Side-chain chemistry at an antibody interface with a DUF4325 domain-containing protein

A surface made largely of loops, in which tryptophan and isoleucine lie among lysines, serines and acidic residues, poses a mixed chemical problem. A binder must cover the nonpolar groups without leaving their polar neighbours short of water or hydrogen-bond partners. Here that surface belongs to a DUF4325 domain-containing protein from Lachnospiraceae, and the binder is an antibody Fv. All structures and binding outcomes below are computed predictions, not experimental measurements.

Target sequence: MEKINLLNFRSNGSKIFSGRDKGIDARKKLKLNELDSQEQKIEVIVPKDTWSINSSFFGGLFESSIINLKEDGFRKKYIFKFDDGAALSEELQHNIDEGIYESLKDI

Starting Fv: VH: QVQLQQSDAELVKPGASVKISCKASGYTFTDYIIHWVKQKPEQGLEWIGYIFPSEGDTKYNEKFKGKATLTADKSSSTAYMQLNSLTSEDSAVYFCKMEEVGYWGQGTTLTVSS VL: DIVMTQSQKFMSTSLGNRVSVTCKASQNVYKYVAWFQQKPGQSPKTLIYSASTRHSGVPDRFTGSGSGTDFTLTINNVQSEDLAEYFCQQDFRPPFTFGGGTKLEIK

In silico complex, binder last:
Amino acid sequence: MEKINLLNFRSNGSKIFSGRDKGIDARKKLKLNELDSQEQKIEVIVPKDTWSINSSFFGGLFESSIINLKEDGFRKKYIFKFDDGAALSEELQHNIDEGIYESLKDI
Amino acid sequence: QVQLQQSDAELVKPGASVKISCKASGYTFTDYIIHWVKQKPEQGLEWIGYIFPSEGDTKYNEKFKGKATLTADKSSSTAYMQLNSLTSEDSAVYFCKMEEVGYWGQGTTLTVSS
Amino acid sequence: DIVMTQSQKFMSTSLGNRVSVTCKASQNVYKYVAWFQQKPGQSPKTLIYSASTRHSGVPDRFTGSGSGTDFTLTINNVQSEDLAEYFCQQDFRPPFTFGGGTKLEIK
Repeated sequence: MEKINLLNFRSNGSKIFSGRDKGIDARKKLKLNELDSQEQKIEVIVPKDTWSINSSFFGGLFESSIINLKEDGFRKKYIFKFDDGAALSEELQHNIDEGIYESLKDI
Repeated sequence: QVQLQQSDAELVKPGASVKISCKASGYTFTDYIIHWVKQKPEQGLEWIGYIFPSEGDTKYNEKFKGKATLTADKSSSTAYMQLNSLTSEDSAVYFCKMEEVGYWGQGTTLTVSS
Repeated sequence: DIVMTQSQKFMSTSLGNRVSVTCKASQNVYKYVAWFQQKPGQSPKTLIYSASTRHSGVPDRFTGSGSGTDFTLTINNVQSEDLAEYFCQQDFRPPFTFGGGTKLEIK
């Protein structure tokens, strides 16, 4: 299972993930286009002290993956966890669900 | 030198709205979250919400949704909190606070009096 | 919501003594607790963040300890200027709740 870590892509001095441009930059630096062409699952590490993942950042990072894999394919391939291996909080899981919805709602 | 300068005390009537300002200096305004906190003498401190000025991202305490609206003006390095439909329960001192380095504004006293 | 409980509303001590102010979280907040000092008629002042890291300019007689659910602010060699109210706050997850406060009086 491949692992990617989001720690370096939070907005400066904040505990939130924000900004479509920052999401797009993270996608490039994490090489998600290459990872999407591979069969292996991807573990996405979210820092434990994260307060929010905004849909604009999420879309910049994952919209292409969501469109190509469809919702079910994306959810099977991308596994989100905290850096200690724990499952995300309900609120952060809701942020992810909203990001997926926003990426698909106009298709 | 980091400073958060809040607007002057307000005396307003019930049902009115007020907009409290928090002008930042001595750091890059768009780099840090600004929190808003309410304090009543008997009830201690309550977190109202935050704004991230870079994108305008906000998060609210559910208790204050519909009561408070947080905005930021990047060109003036100023955060704002608007309080609507004021009642005597809104009478308090309101603080802005910078995330990460913990600087607080001096407070703005709001008095809602009939 | 995470409840932060300061069971001691009032404490009284003499100059030079050591005092400990306690704060208990209703669920695990890891190290994400801050301590504030508020003197009458003033805004709060940050003393400690991340449970044990002193904010710039805070005397080293103030120490913070704890993790998980139990947190302590210790004031060694209490000085007359330490007359204040002390609050804890969790900053792990919104809403970022405060303890009820502990007023320190100096005989």

Binder residues are labelled HC (heavy chain) or LC (light chain), and unlabelled residues are the target's. Numbering is sequential along each chain. In the starting model, HC Ile33, HC His35, HC Tyr50, HC Glu99 and LC Phe96 gather around target Trp51. Each design is compared with the best so far, the current lead, which is initially the starting Fv.

(1) HC E100A/LC Y30Q is flagged for a possible large loss of affinity. In the current lead, HC Glu100 in CDR-H3 rests against target Gly13, and LC Tyr30 in CDR-L1 against Lys48. The variant cannot be placed reliably on the target. Losing an aromatic face beside the lysine may matter, but the effects of the swaps cannot be separated.

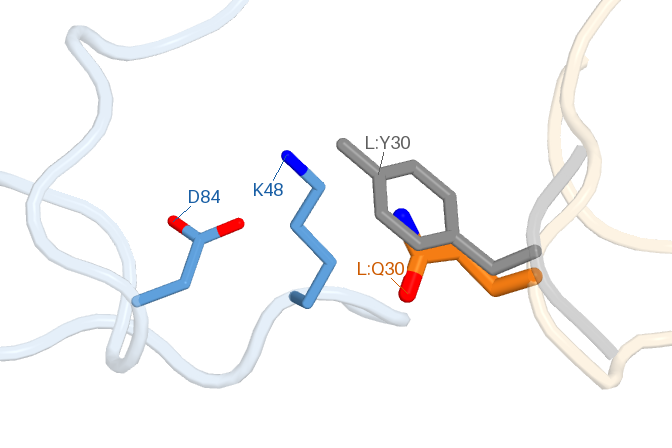
LC Y30Q near target Lys48 and Asp84, with the old side chain gray, the new one orange and target residues blue, as in all close-ups. The close-ups each come from a single predicted structure, whose polar contacts are dashed; the discussion ignores those that don't recur across predictions.

(2) Following LC F92D, the Fv is predicted to bind far more weakly. LC Phe92 in CDR-L3 lies against target Lys48 and makes a backbone hydrogen bond to Trp51, whereas aspartate yields no dependable binding geometry. Although a carboxylate could pair with lysine, the site appears to prefer a broad nonpolar surface.

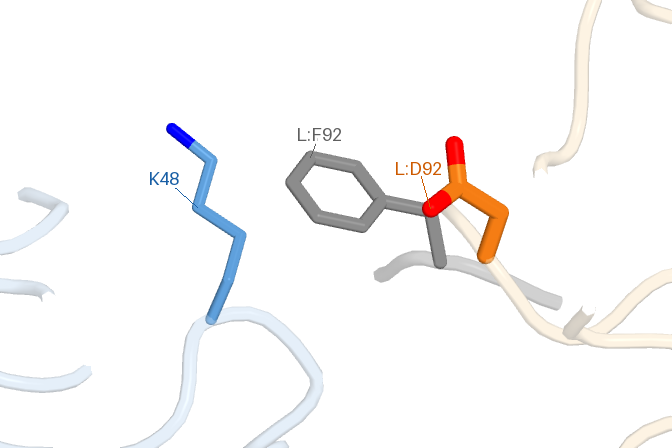
LC F92D beside target Lys48.

(3) With HC F52I, the modelled complex shows severely impaired binding. HC Phe52 in CDR-H2 spans target Ser11, Ser14, Ile16 and Ser18, while the variant's contacts are uncertain. Isoleucine is also hydrophobic, so shape, perhaps its branching next to the backbone, is the likelier problem.

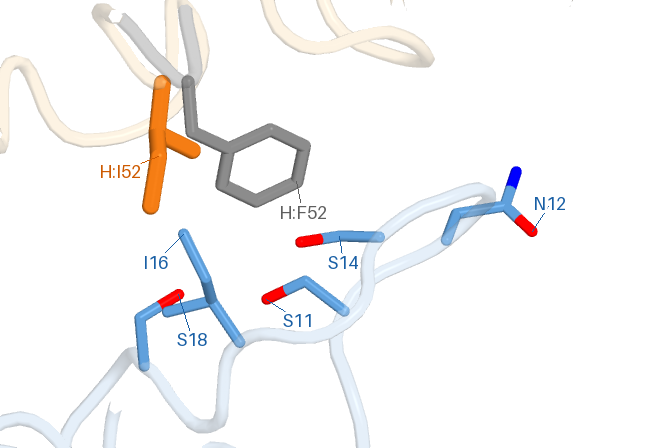
HC F52I with target Ser11, Asn12, Ser14, Ile16 and Ser18.

(4) For HC F52M/HC K59N, the prediction is a large affinity loss. A flexible thioether replaces the same CDR-H2 ring, and neutral asparagine cannot reproduce the salt bridge from HC Lys59 to target Glu91. No trustworthy complex emerges, and either swap could be responsible.

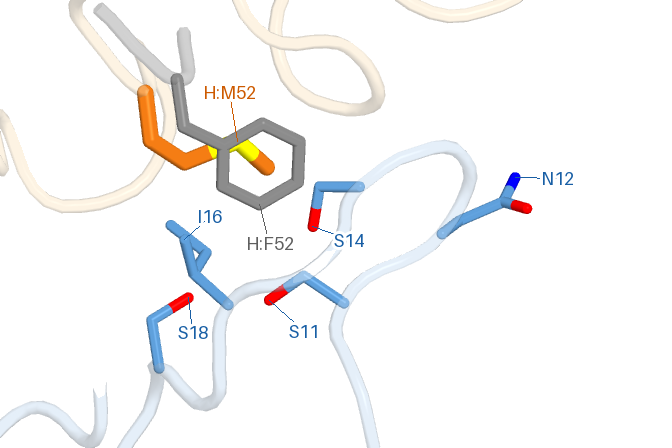
HC F52M with target Ser11, Asn12, Ser14, Ile16 and Ser18.

(5) After LC Y32G, the Fv is expected to bind more weakly. LC Tyr32 in CDR-L1 leans on target Asp49, and without it the docking becomes uncertain. Glycine removes the contacting side chain and may also loosen the loop.

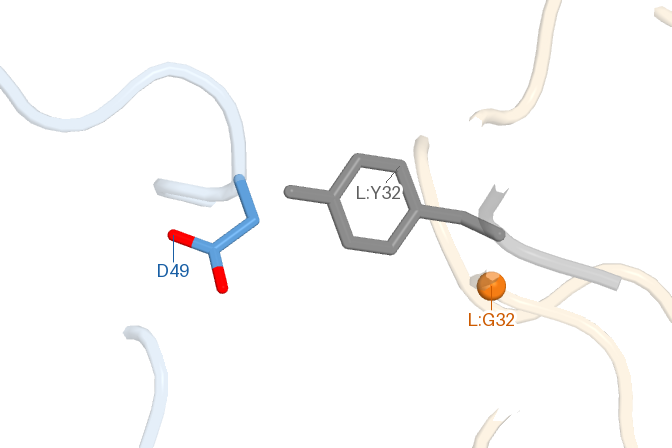
LC Y32G beside target Asp49.

(6) Following HC I33L/HC Y50W, computed binding is greatly impaired. HC Ile33 in CDR-H1 touches target Ser14, Ile16 and Trp51, and HC Tyr50 in CDR-H2 also meets Trp51. Altered branching and a larger ring may crowd this tryptophan, although the variant's structure is too uncertain to confirm it.

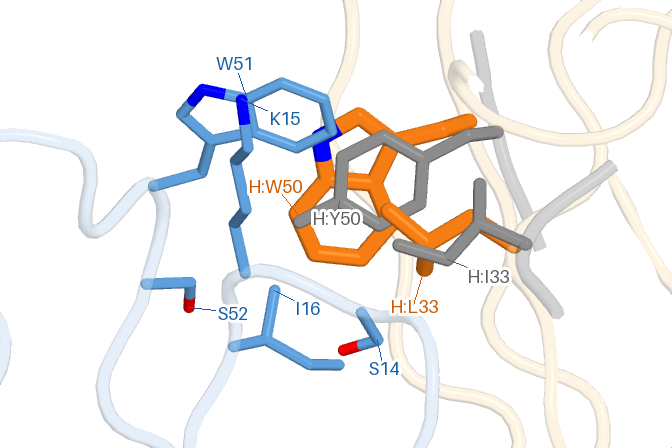
HC I33L/HC Y50W with target Ser14, Lys15, Ile16, Trp51 and Ser52.

(7) HC E99R/LC Y32R signals a possible steep fall in affinity. HC Glu99 in CDR-H3 forms a salt bridge with target Lys15 and touches Trp51, so arginine would plausibly turn attraction into repulsion. The LC swap also removes the ring beside Asp49. No reliable arrangement is found, and the starting Fv remains the current lead.

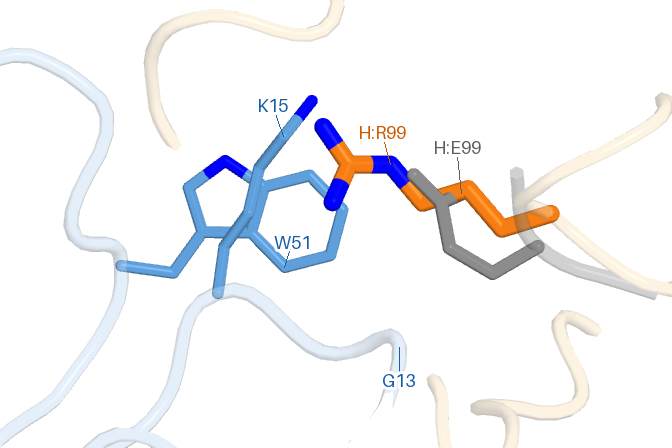
HC E99R, overlaid on the earlier design's pose, with target Gly13, Lys15 and Trp51.

(8) Following LC R93K/LC F96P, the Fv is predicted to bind more strongly. In CDR-L3, LC Arg93 hydrogen-bonds to the backbone of target Lys48 and Thr50, whereas lysine only grazes Trp51. Proline keeps the phenylalanine's contact with Trp51. The Fv shifts: HC Glu55 gains a hydrogen bond to Ser56 and HC Glu99 to Ser14, while HC Tyr32 leaves Gly13, HC Ile33 leaves Trp51 and HC Phe52 leaves Ser11. This reseating may explain the gain, though neither swap is isolated. Both are carried forward.

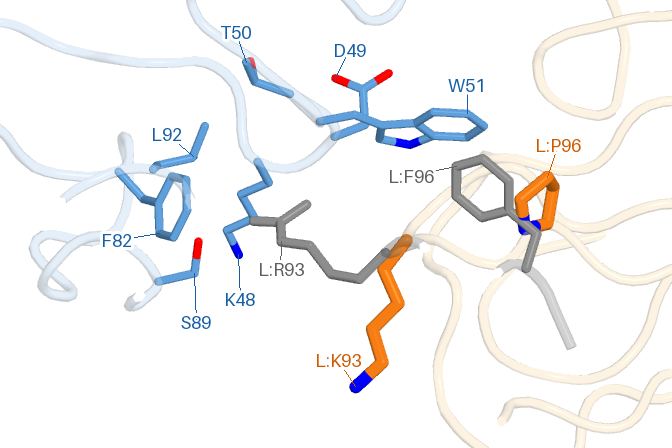
LC R93K/LC F96P with target Lys48, Asp49, Thr50, Trp51 and Phe82.

(9) With HC E100V/LC K93R, the modelled complex shows improved binding. HC Glu100 has no persistent partner in the current lead, but valine reaches target Gly13, and the restored arginine again bonds to the Lys48 backbone. HC Tyr32 meets Asn12, HC Glu55 bonds to Asn54, and HC Glu99 trades its Ser14 hydrogen bond for contact with Gly13. Either swap may contribute. The current lead now differs from the start by HC E100V/LC F96P.

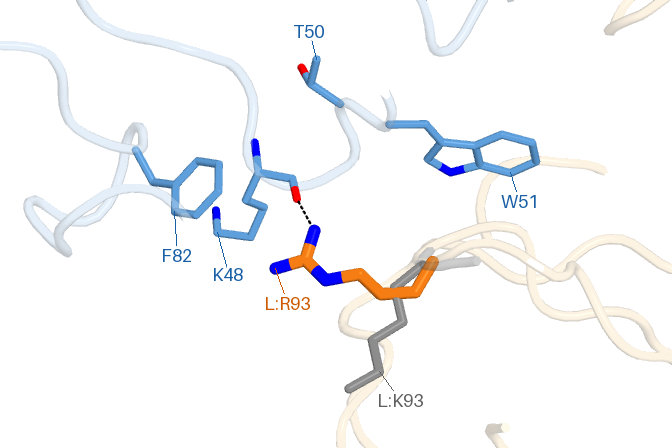
LC K93R with target Lys48, Thr50, Trp51 and Phe82.

(10) HC F52Y/LC F92W is flagged for a possible affinity loss. The tyrosine keeps contact with target Ser18 and adds Gly19, while the tryptophan preserves the contacts with Lys48, Asp49 and Trp51. Elsewhere, however, HC Tyr50 parts from Trp51, HC Tyr32 from Asn12 and HC Glu55 from Asn54. The extra bulk seems to be accommodated at the expense of the wider fit.

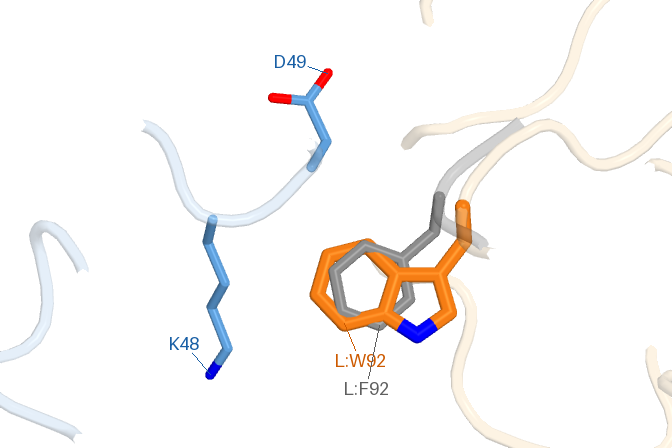
LC F92W beside target Lys48 and Asp49.

(11) After LC R93E/LC P96Y, the Fv is expected to bind much more weakly. Glutamate cannot donate the arginine's hydrogen bond to the target Lys48 backbone, and tyrosine puts a large ring where proline meets Trp51. Both are plausible costs, but the variant has no well-defined position from which to judge them.

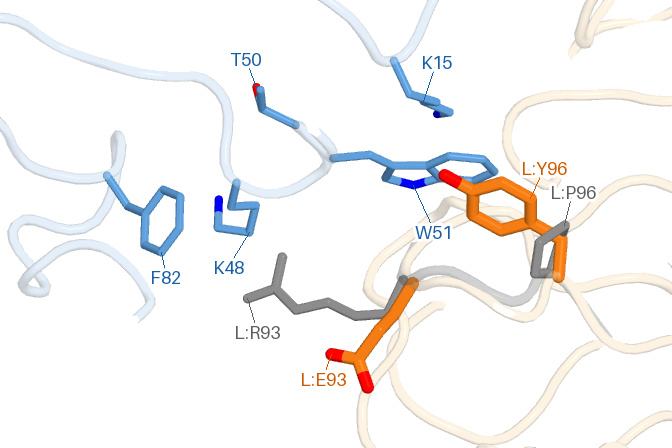
LC R93E/LC P96Y, overlaid on the earlier design's pose, with target Lys15, Lys48, Thr50 and Trp51.

(12) Following HC Y32H/HC E99Y, computed binding is impaired. Histidine retains the CDR-H1 contact with target Asn12. HC Glu99 touches Gly13 and Ser14 and hydrogen-bonds to the Lys15 backbone, whereas tyrosine lies against Gly13, Lys15 and Trp51 without that bond. Aromatic contact may be a poor substitute for the polar one, although the histidine could also contribute.

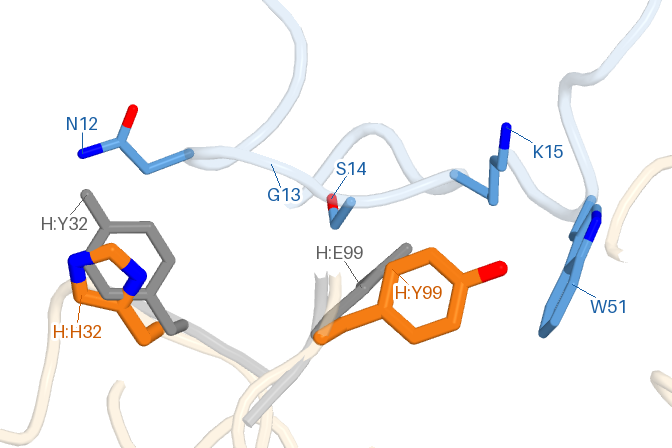
HC Y32H/HC E99Y with target Asn12, Gly13, Ser14, Lys15 and Trp51.

(13) For HC D57Y/LC Y30V, the prediction is a loss of affinity. HC Asp57 in CDR-H2 hydrogen-bonds to target Ser18 and Asn54, and LC Tyr30 covers Lys48, but neither replacement holds a lasting contact. Tyrosine is probably too bulky for the first position and valine too short for the second. Other contacts also lapse, including that of HC Tyr50 with Trp51.

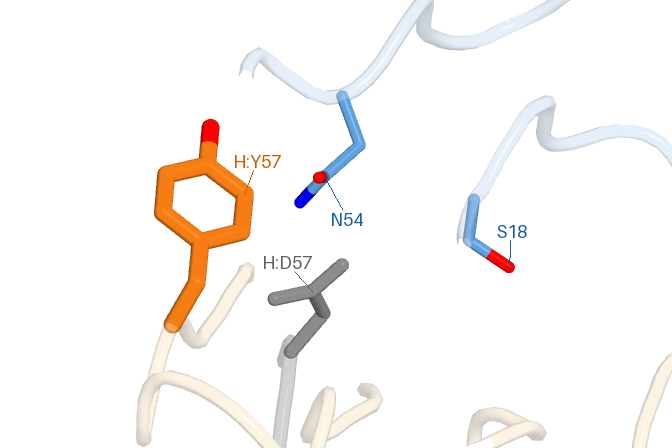
HC D57Y beside target Ser18 and Asn54.

(14) Following LC D91Q/LC R93Q, the Fv is predicted to bind more weakly. LC Asp91 in CDR-L3 forms a salt bridge with target Lys15, which glutamine loses while keeping the backbone hydrogen bond to Trp51. LC Gln93 gives up the bond to the Lys48 backbone and merely brushes Trp51. Polarity alone appears insufficient to replace this charged pair.

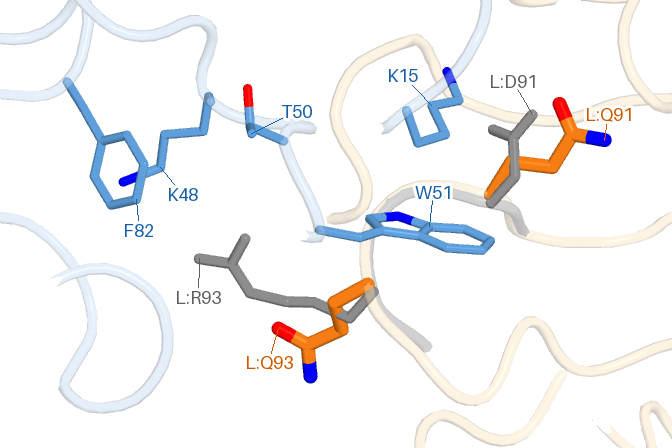
LC D91Q/LC R93Q with target Lys15, Lys48, Thr50 and Trp51.

(15) With HC E99L/LC D91Q, the modelled complex shows sharply impaired binding. Leucine touches target Lys15 and Trp51 but lacks the glutamate's hydrogen bond. LC Gln91 makes backbone hydrogen bonds to those same residues, yet the salt bridge is gone, as is the bond from HC Glu55 to Asn54. Removing both acids may leave Lys15 covered without a countercharge.

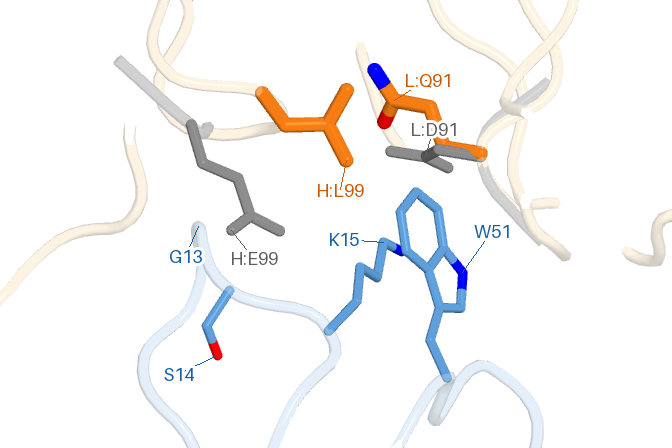
HC E99L/LC D91Q with target Gly13, Ser14, Lys15 and Trp51.

(16) HC D57S/LC F92R signals a possible drop in affinity. Serine loses the aspartate's hydrogen bonds and scarcely reaches target Asn54. Arginine keeps the backbone bond to Trp51, but replaces the ring against Lys48 and Asp49 with a positive charge near Lys48, which is probably repulsive. HC contacts with Asn12 and Gly13 disappear as well, and the current lead remains design 9.

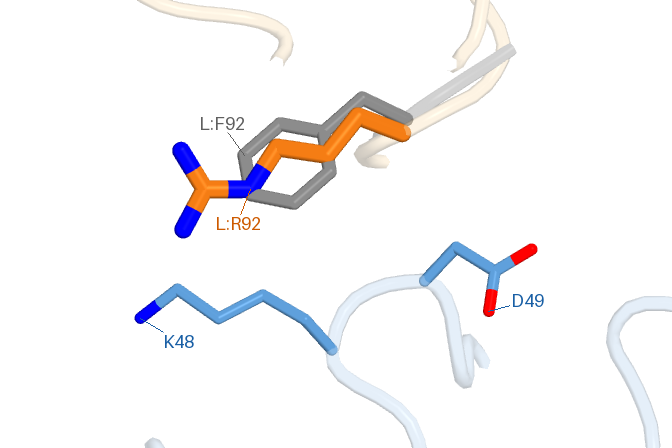
LC F92R beside target Lys48 and Asp49.

(17) After HC F52L, the Fv is expected to bind more strongly. Phenylalanine rests on target Ser18, whereas leucine meets Ile16, plausibly a better hydrophobic match. HC Val100 gains contact with Lys15, although HC Asp57 loses its bond to Asn54, HC Tyr32 leaves Asn12 and HC Glu99 leaves Gly13. Leucine branches farther from the backbone than isoleucine, which may explain the contrast with design 3, but that swap is made in a different background. The leucine is kept.

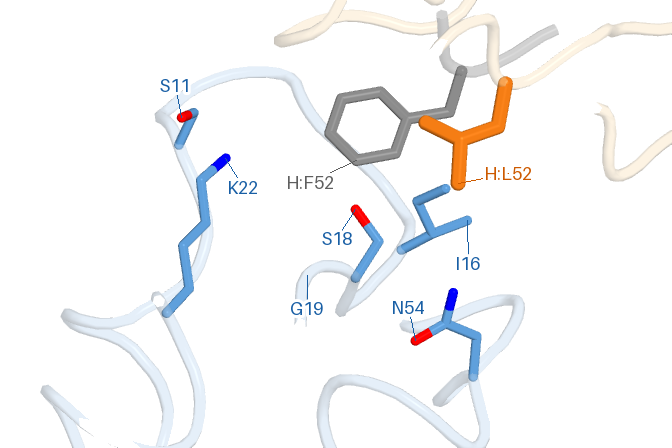
HC F52L with target Ser11, Ile16, Ser18, Gly19, Lys22 and Asn54.

Design 17, carrying HC F52L/HC E100V/LC F96P, is the best overall. Its predicted binding is far better than that of the starting Fv, and its interface is modelled with confidence.

Final Fv: VH: QVQLQQSDAELVKPGASVKISCKASGYTFTDYIIHWVKQKPEQGLEWIGYILPSEGDTKYNEKFKGKATLTADKSSSTAYMQLNSLTSEDSAVYFCKMEVVGYWGQGTTLTVSS VL: DIVMTQSQKFMSTSLGNRVSVTCKASQNVYKYVAWFQQKPGQSPKTLIYSASTRHSGVPDRFTGSGSGTDFTLTINNVQSEDLAEYFCQQDFRPPPTFGGGTKLEIK

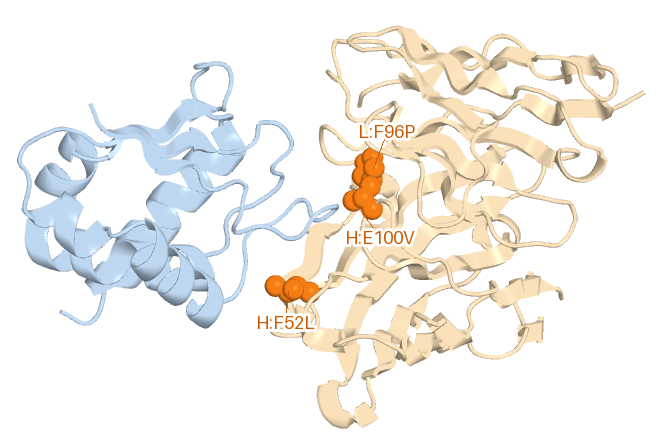
The whole final complex, with the target pale blue, the binder pale orange and side chains that differ from the start as orange spheres.

The predictions favor a binder that encloses target Trp51 with HC His35, HC Tyr50, LC Pro94 and a compact LC Pro96, supported by backbone hydrogen bonds from LC Asp91 and LC Phe92. Target Ile16 takes nonpolar cover from HC Ile33, HC Tyr50 and HC Leu52. Only the leucine's benefit is isolated by a single swap, since LC Pro96 and HC Val100 each arrive alongside another change.

The two target lysines appear to want different partners. Lys15 favors nearby acids, LC Asp91 and HC Glu99, with the small nonpolar HC Val100 alongside. Lys48 favors aromatic faces from LC Tyr30, LC Tyr32 and LC Phe92, with LC Arg93 bonding to its backbone. In CDR-H2, HC Glu55 hydrogen-bonds to Asn54 and Ser56, and HC Lys59 pairs with Glu91.

The predictions argue against charge at LC position 92, glycine at LC position 32 and isoleucine at HC position 52. Less directly, because the evidence comes from paired swaps, they also disfavor removing the acids near Lys15, replacing HC Asp57 and adding bulk around Trp51.